The target is a PemK-like protein from Eubacteriales, possibly one domain of a longer chain. Its binding site is built mainly from strands and the loops beside them, and the binder was a 120-residue nanobody.

Target sequence: MITEGEIWLVNFPFEENPNQFLPRPVIVLNVDLPQILSTKVTKHDPRATDRYDTPIQYWKEANLKYPSTARVSKTVPLKLSNFIHFIGRANFNDLLKIQEMYTEFFFKHM

Starting nanobody: DVQLVESGGGLVQAGGSLGLSCAASGTIFSKKVVGWYRQAPGKQREMVATSSTDGRLTYADSAKGRFTISRDNAKNTVYLQMNSLKPEDTAVYYCNYASVQAFSDDDQYWGQGTQVTVSS

Predicted structure:
């Protein structure tokens, strides 16, 4: 069973490259089956051009192997069939901040 | 040096079956997420099926009930049994071996692909 705050390797859709449907880590923000709202996790630092990039402060305790960033602007609904392998669970403070940034992002882009 | 060798592709009539295999060398197969992806001309590459290190299997909706992924860790080989094939299954099929935390293309290995053509 997949729950909020879990970090998974998923089959992630990339809009910018027609050949990129690739395994990538995500953090689960909300579960409303059949939709699992998930934010892409990257090993790159937050970008100056995207204020919604949110550092994952407690990445080690989340079992990530790199300092990581939640790319809130790359939040997509996924299905259970996209979820490949469990990685870990985000610290509650990180999850809360990412959820808050997503809420702001969502209402600014409605 | 990691090498992936796919085999089993070919021409088959609609309703038929094919078995694909992909053998790996130069890596510890039991520690990898393995999978099959496919790409039809003019379309994006899509996941067909994956097998994780903990035994979790995933299938694309288009494959569920018709295709079966399996792995043999002793032989470093992943298989895809495809039954009830349809013309829309026509594609190049690629095997993929990935780290359980694949952040980039450097965390993955791809085969060269094997053509599957399903005629009506």
């Amino acid at each position: 069973m997949i729950t909020e705050g879990e970090i998974w390797l998923v089959n992630f859709p990339f809009e910018e490259n027609p050949n990129q449907f690739l395994p990538r880590p995500v953090i689960v923000l909300n579960v409303d089956l059949p939709q699992i709202l998930s934010t892409k996790v990257t090993k790159h630092d937050p970008r100056a051009t995207d204020r919604y990039d949110t550092p994952i402060q407690y990445w080690k305790e989340a079992n990530l192997k790199y300092p990581s960033t939640a790319r809130v602007s790359k939040t997509v609904p996924l299905k259970l069939s996209n979820f490949i392998h469990f990685i870990g669970r985000a610290n509650f403070n990180d999850l809360l901040k990412i959820q808050e940034m997503y809420t702001e992002f969502f209402f600014k882009h409605m | 040096d990691v090498q992936l060798v796919e085999s089993g592709g070919g021409l088959v009539q609609a309703g038929g079956s094919l078995g694909l295999s992909c053998a790996a060398s130069g890596t510890i197969f039991s520690k990898k997420v393995v999978g099959w992806y496919r790409q039809a001309p003019g379309k994006q590459r899509e996941m067909v099926a994956t097998s994780s290190t903990d035994g979790r299997l995933t299938y694309a909706d288009s494959a569920k009930g018709r295709f079966t992924i399996s792995r043999d860790n002793a032989k470093n080989t992943v298989y895809l049994q495809m039954n009830s094939l349809k013309p829309e299954d026509t594609a190049v099929y690629y095997c993929n071996y990935a780290s359980v935390q694949a952040f980039s293309d450097d965390d993955q290995y791809w085969g060269q692909g094997t053509q599957v053509t399903v005629s009506s």

Numbering runs sequentially along each chain, without an antibody numbering scheme. The site included the target's strand residues Trp8, Leu9, Pro23 to Pro25 and Ile84 to Ile87, with loops around Lys43 and Tyr66. Every structure and outcome here was computed, and no affinity was measured. Each candidate added mutations to the parent, the best nanobody up to that point, and was compared with it.

## Candidate 1: T50L and V100R

With T50L in CDR2 and V100R in CDR3, computed binding went down sharply. In the parent, Thr50 had rested against the target's Ile84, and Val100 against its His85. Both replacements were larger and may have crowded that strand, but the model found no reliable pose in which to check.

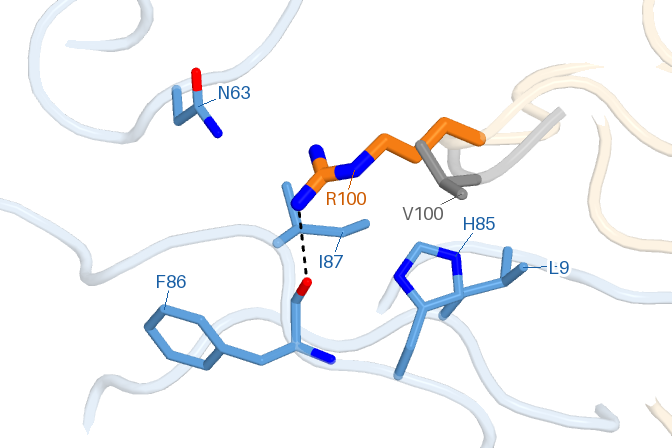
V100R near Leu9, His85 and Ile87, with the old side chain gray, the new one orange and target residues blue. Each close-up shows one of several predicted models, with close polar atoms joined by dashes; a bond that most other predictions lack is treated as absent in the text.

## Candidate 2: Q101T and S104D

The CDR3 pair Q101T and S104D made a poorer predicted binder. Gln101 had hydrogen-bonded to the target's backbone at Asn63 and Lys65, whereas the shorter threonine only touched its Ile87. Asp104 gained a salt bridge to the target's Lys43, but neighboring Asp105 lost its own to Arg24. The new charge pair apparently did not cover the losses.

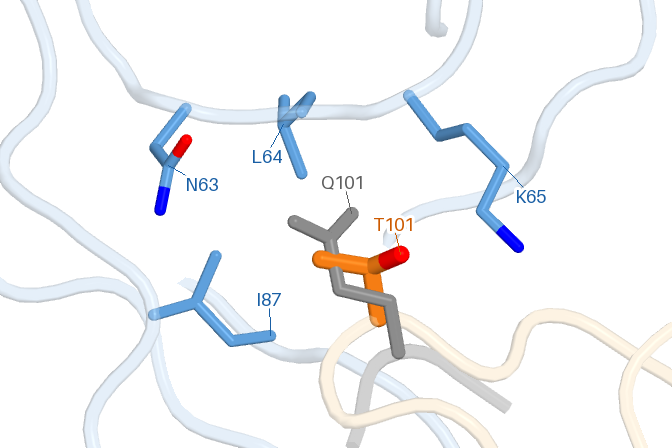
Q101T with the target's Asn63, Leu64, Lys65 and Ile87.

## Candidate 3: T50V and F103Y

Carrying T50V and F103Y, the nanobody was predicted to bind worse. Val50 still met the target's Ile84. Tyr103 kept phenylalanine's place among the target's Pro25, Val41, Thr42, Lys43 and Tyr66, adding a hydrogen bond to Ser68. The cost may have lain elsewhere, since framework Asp61 lost its salt bridge to the target's Lys79 and Val33 in CDR1 left Ile84.

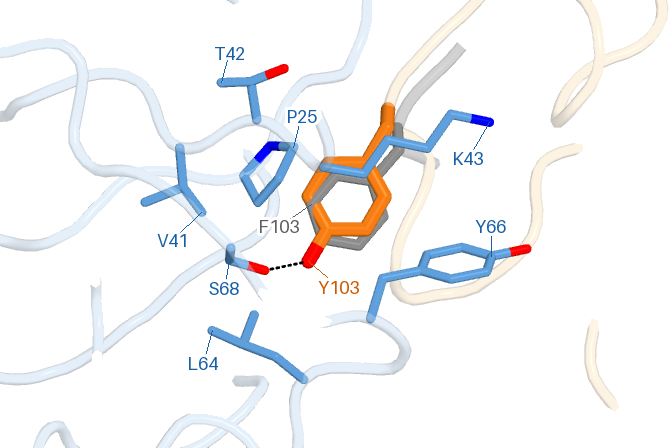
F103Y among the target's Pro25, Val41, Tyr66 and Ser68.

## Candidate 4: S52A and F103G

S52A with F103G was far less likely to bind, by the model, and could not be placed reliably. Alanine lacked the hydroxyl with which Ser52 had bonded to the target's His85, and glycine removed the whole ring from the pocket by Pro25 and Tyr66. Emptying that pocket was plausibly the greater loss.

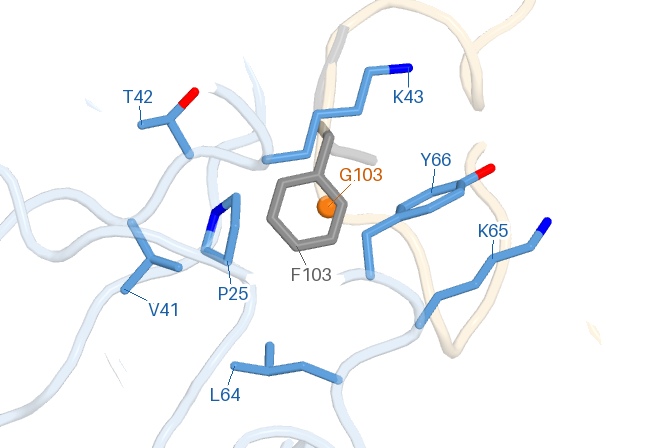
F103G beside the target's Pro25, Val41, Lys43 and Tyr66.

## Candidate 5: D54Y and S99R

D54Y in CDR2 and S99R in CDR3 gave a better predicted binder, which became the parent. Asp54 had only grazed the target's His85, but tyrosine lay against it and hydrogen-bonded to the backbone of Phe86. The binder's Thr53 replaced Ser52 as the hydrogen-bond partner of His85, while Phe103 lost a backbone bond to the target's Arg24. Arg99 hardly reached the target, so tyrosine seemed the likelier contributor, though it was not tested alone.

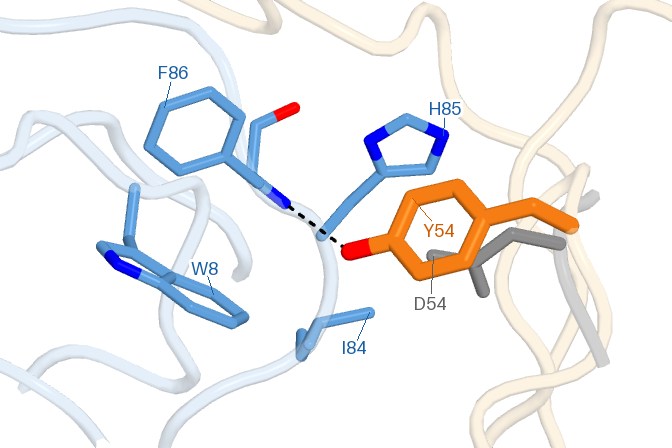
D54Y with the target's Trp8, Ile84, His85 and Phe86.

## Candidate 6: T53I and S104N

After T53I and S104N, computed binding fell steeply, leaving no dependable pose. Isoleucine could not supply the hydrogen bond from Thr53 to the target's His85. Ser104 had only brushed the target's Arg24, which made the missing hydroxyl at 53 the easier explanation, if an unproven one.

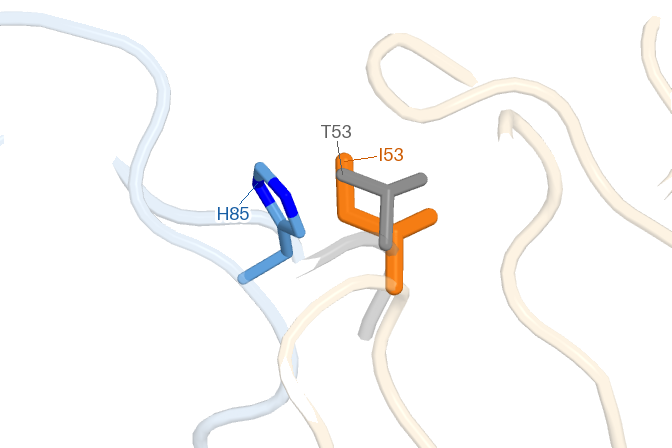
T53I next to the target's His85.

## Candidate 7: Y54F and F103Y

Y54F together with F103Y was predicted to bind much worse, and its placement was uncertain. Phenylalanine at 54 kept a ring but had no hydroxyl to offer the target's Phe86 backbone. Tyr103 had fitted its pocket in candidate 3, hinting that the change at 54 added to the damage.

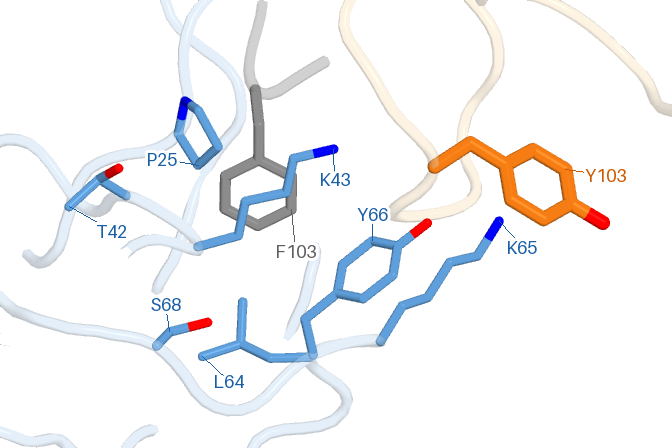
F103Y laid onto the earlier design's pose, near the target's Pro25, Tyr66 and Ser68.

## Candidate 8: Y59N and F103I

Combining Y59N and F103I produced a far poorer predicted binder with no trustworthy pose. Tyr59 in CDR2 had only skimmed the target's Ser81, while Phe103 had filled the pocket by Pro25. Isoleucine is also hydrophobic, but its branched shape may have been a poor substitute for a flat ring.

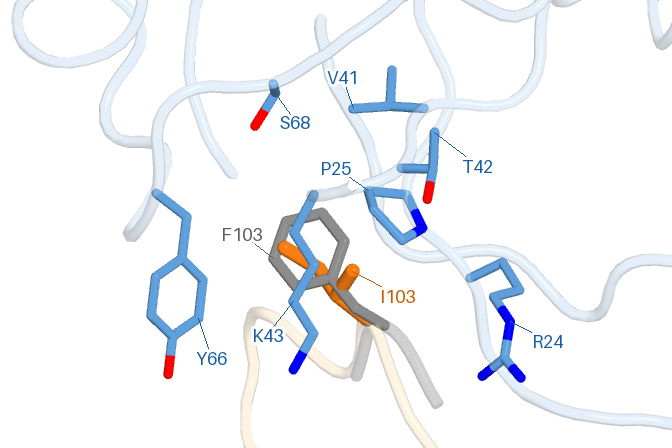
F103I among the target's Pro25, Val41, Lys43 and Tyr66.

## Candidate 9: Y54D and V100P

Y54D and V100P sent computed binding far down. Pro100 still touched the target's His85, but the restored Asp54 scarcely did, and the bond to Phe86 was gone. The binder's Thr53 also let go of His85. This supported a role for Tyr54, although proline may separately have constrained CDR3.

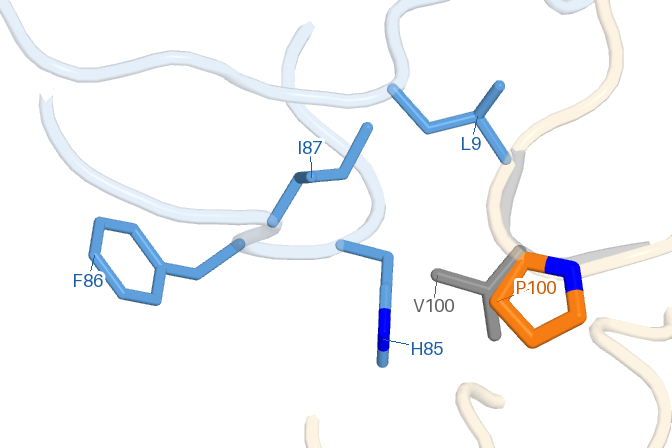
V100P with the target's Leu9, His85, Phe86 and Ile87.

## Candidate 10: Y54T and R56W

The CDR2 mutations Y54T and R56W left the nanobody much less likely to bind, by the model. Arg56 had leaned on the target's Trp8 and bonded to the backbone at Leu80 and Phe83. Tryptophan added nonpolar contact with Leu80 and Ile84 but gave up the Leu80 bond. Thr54 lost the Phe86 bond and nearly all contact with His85, suggesting that extra bulk at 56 could not replace these interactions.

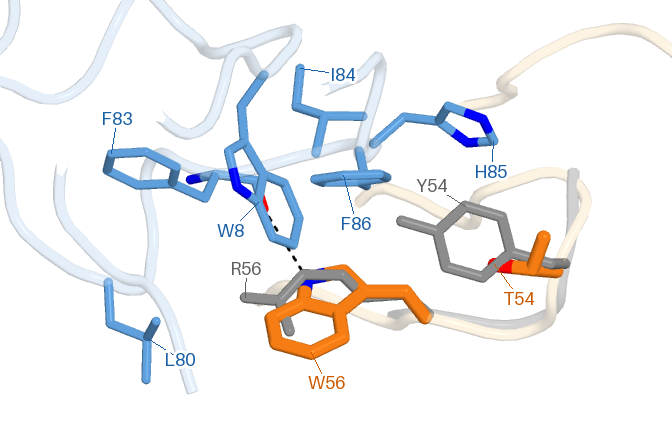
R56W and Y54T with the target's Trp8, Leu80, Phe83, His85 and Phe86.

## Candidate 11: N96S and R99K

With N96S and R99K in CDR3, computed binding went up, and this candidate became the parent. Asn96 had grazed the target's Pro23, while serine made no consistent contact. Lys99, like arginine, only brushed the target's Leu9. The contacts did not explain the gain.

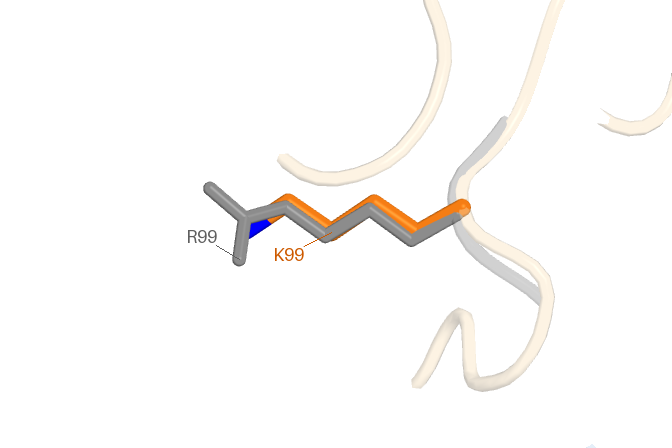
R99K, with no target residue close enough to be drawn.

## Candidate 12: Q101M and F103M

Q101M plus F103M was predicted to bind far worse and yielded no credible pose. Methionine is about as long as glutamine but lacks the amide that suited the target's backbone at Asn63 and Lys65. At 103, a flexible chain replaced a rigid ring. Either change could have loosened CDR3.

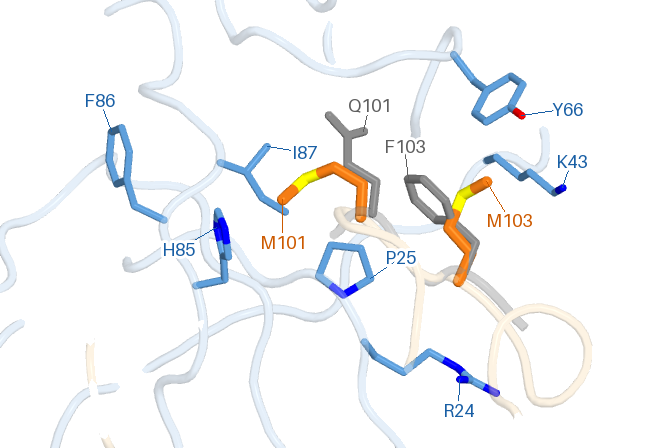
F103M and Q101M laid onto the earlier design's pose, near the target's Pro25, Tyr66 and Ile87.

## Candidate 13: V33N and R56L

A much poorer predicted binder came from V33N and R56L, and the model could not settle on a pose. Val33 had sat against the target's Leu9, Ile84 and His85, a largely nonpolar patch probably ill suited to asparagine. Leucine at 56 had no polar side-chain groups for the backbone at Leu80 and Phe83.

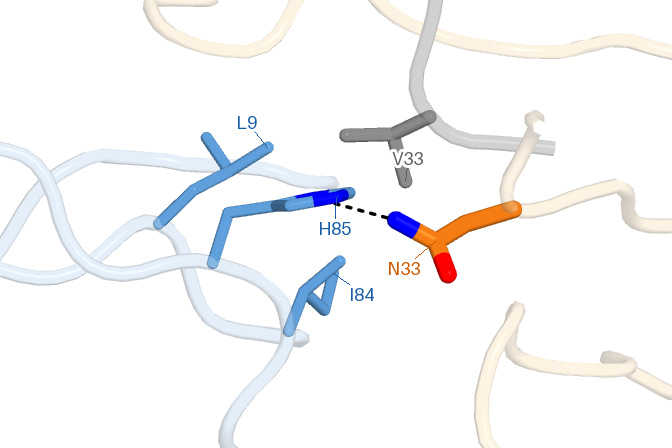
V33N beside the target's Leu9, Ile84 and His85.

## Candidate 14: T53V and A102V

T53V and A102V brought computed binding down heavily. Val102 made firmer contact than alanine with the target's Leu9 and Pro23. Val53, however, touched His85 without hydrogen-bonding to it, and the binder's Tyr54 lost its bond to Phe86. As in candidate 6, a threonine hydroxyl at 53 appeared useful.

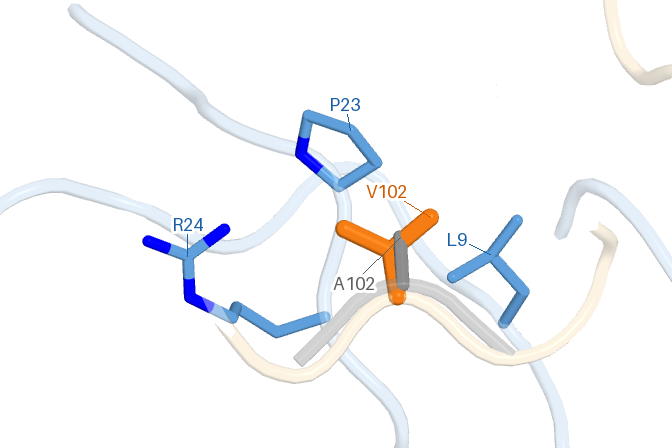
A102V with the target's Leu9, Pro23 and Arg24.

## Candidate 15: V33L and T50M

By the model, V33L with T50M was far less likely to bind. Leu33 kept the target's Leu9 and His85 but lost Ile84, which Met50 now pressed against more than threonine had. The binder's Arg56 also lost its bond to Leu80. The larger side chains may have shifted how the nanobody sat on the strand.

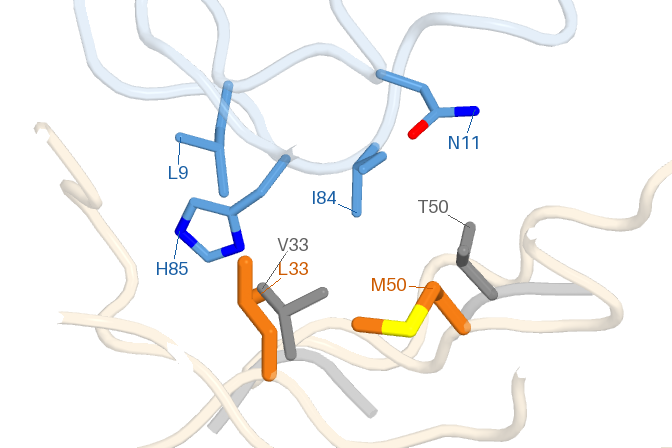
V33L and T50M near the target's Leu9, Asn11, Ile84 and His85.

## Candidate 16: V100P and F103L

V100P and F103L made a far poorer predicted binder, without a convincing pose. Proline at 100 had preserved contact with the target's His85 in candidate 9, so suspicion leaned toward Leu103, which may have underfilled the pocket by Pro25 and Tyr66. Proline was not cleared, as both candidates carrying it fared badly.

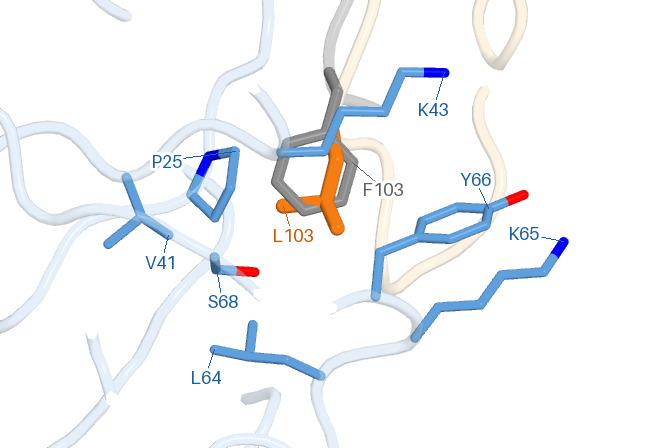
F103L among the target's Pro25, Val41, Lys43 and Tyr66.

## Candidate 17: S52I and Y59W

When S52I was paired with Y59W, computed binding dropped a long way. Trp59 made no lasting contact, where tyrosine had made little. Ile52 touched the target's His85 as serine had, but the binder's Val33 and Thr53 both lost hold of that histidine, perhaps displaced by the added bulk.

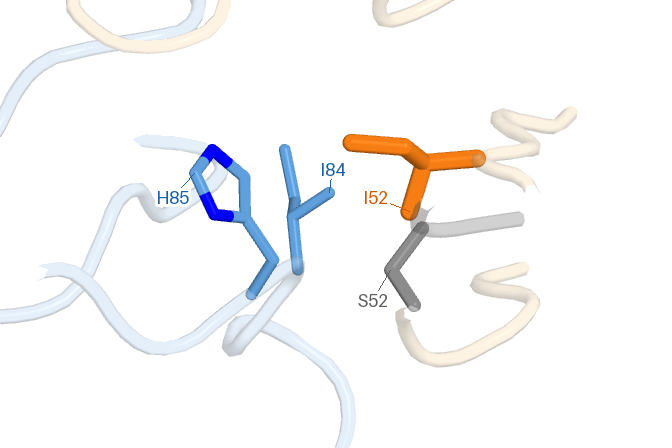
S52I with the target's Ile84 and His85.

## Candidate 18: V100Y and D105R

The nanobody bearing V100Y and D105R was predicted to bind much worse. Tyr100 added hydrogen bonds to the target's His85 and Phe86, but Thr53 lost its bond to His85, and Val33 came away from Leu9 and His85. Arg105 abolished aspartate's salt bridge with the target's Arg24 and put like charges near each other, a probable further cost.

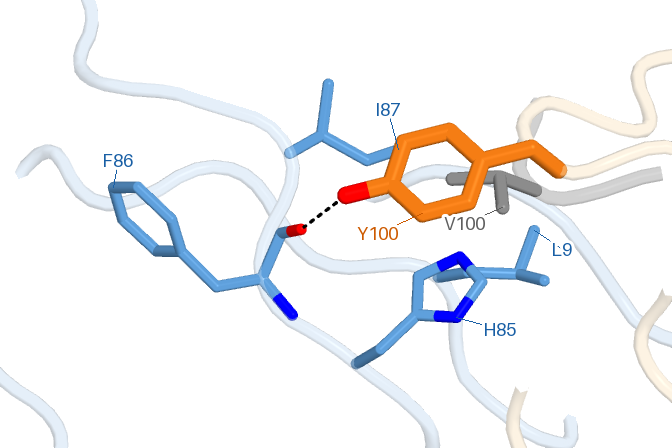
V100Y with the target's Leu9, His85, Phe86 and Ile87.

## Candidate 19: F103L and S104V

F103L with S104V was much less likely to bind, by the model, which again gave no reliable placement. Ser104 had been marginal to the target's Arg24, whereas Phe103 had occupied the pocket and bonded to Arg24 through its backbone. A similar result with a different partner in candidate 16 pointed toward the lost ring.

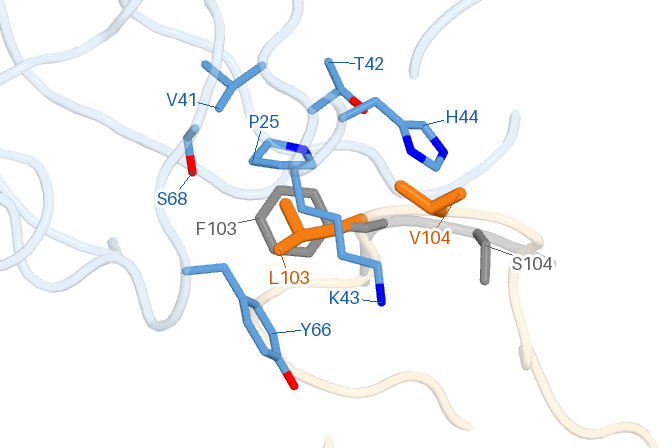
F103L and S104V near the target's Pro25, Lys43, His44 and Tyr66.

## The final design

Candidate 11 was the best overall. It differed from the start by D54Y, N96S and S99K, had a confidently modelled interface and was predicted to bind far better.

Final nanobody: DVQLVESGGGLVQAGGSLGLSCAASGTIFSKKVVGWYRQAPGKQREMVATSSTYGRLTYADSAKGRFTISRDNAKNTVYLQMNSLKPEDTAVYYCSYAKVQAFSDDDQYWGQGTQVTVSS

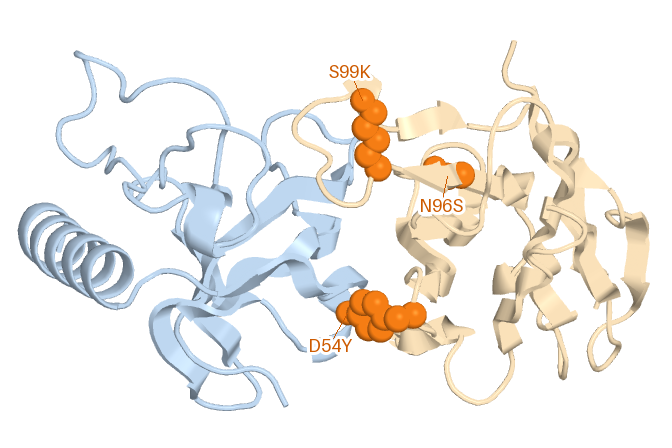
The final complex, with the target pale blue, the binder pale orange and side chains that differ from the start as orange spheres.

## What this target wants

Mutations always came in pairs, so preferences at single positions are inferences. The predictions favor a close fit around the target's His85, using small residues at binder positions 33, 52 and 100 (valine, serine and valine), threonine at 53 for a hydrogen bond, and tyrosine at 54 to reach the Phe86 backbone. In the target's pocket by Pro25 and Tyr66, they favor phenylalanine at 103.

They also favor long polar side chains where the target offers backbone: Arg56 for Leu80 and Phe83, and Gln101 for Asn63 and Lys65. The binder's acidic Asp61 and Asp105 complement the target's Lys79 and Arg24.

Changes to avoid, on these predictions, are extra bulk at 33, 50, 52 or 100, removal of the hydroxyls at 53 and 54, a nonaromatic residue at 103 and a positive charge at 105. A new contact seldom seemed to help when established ones were lost with it.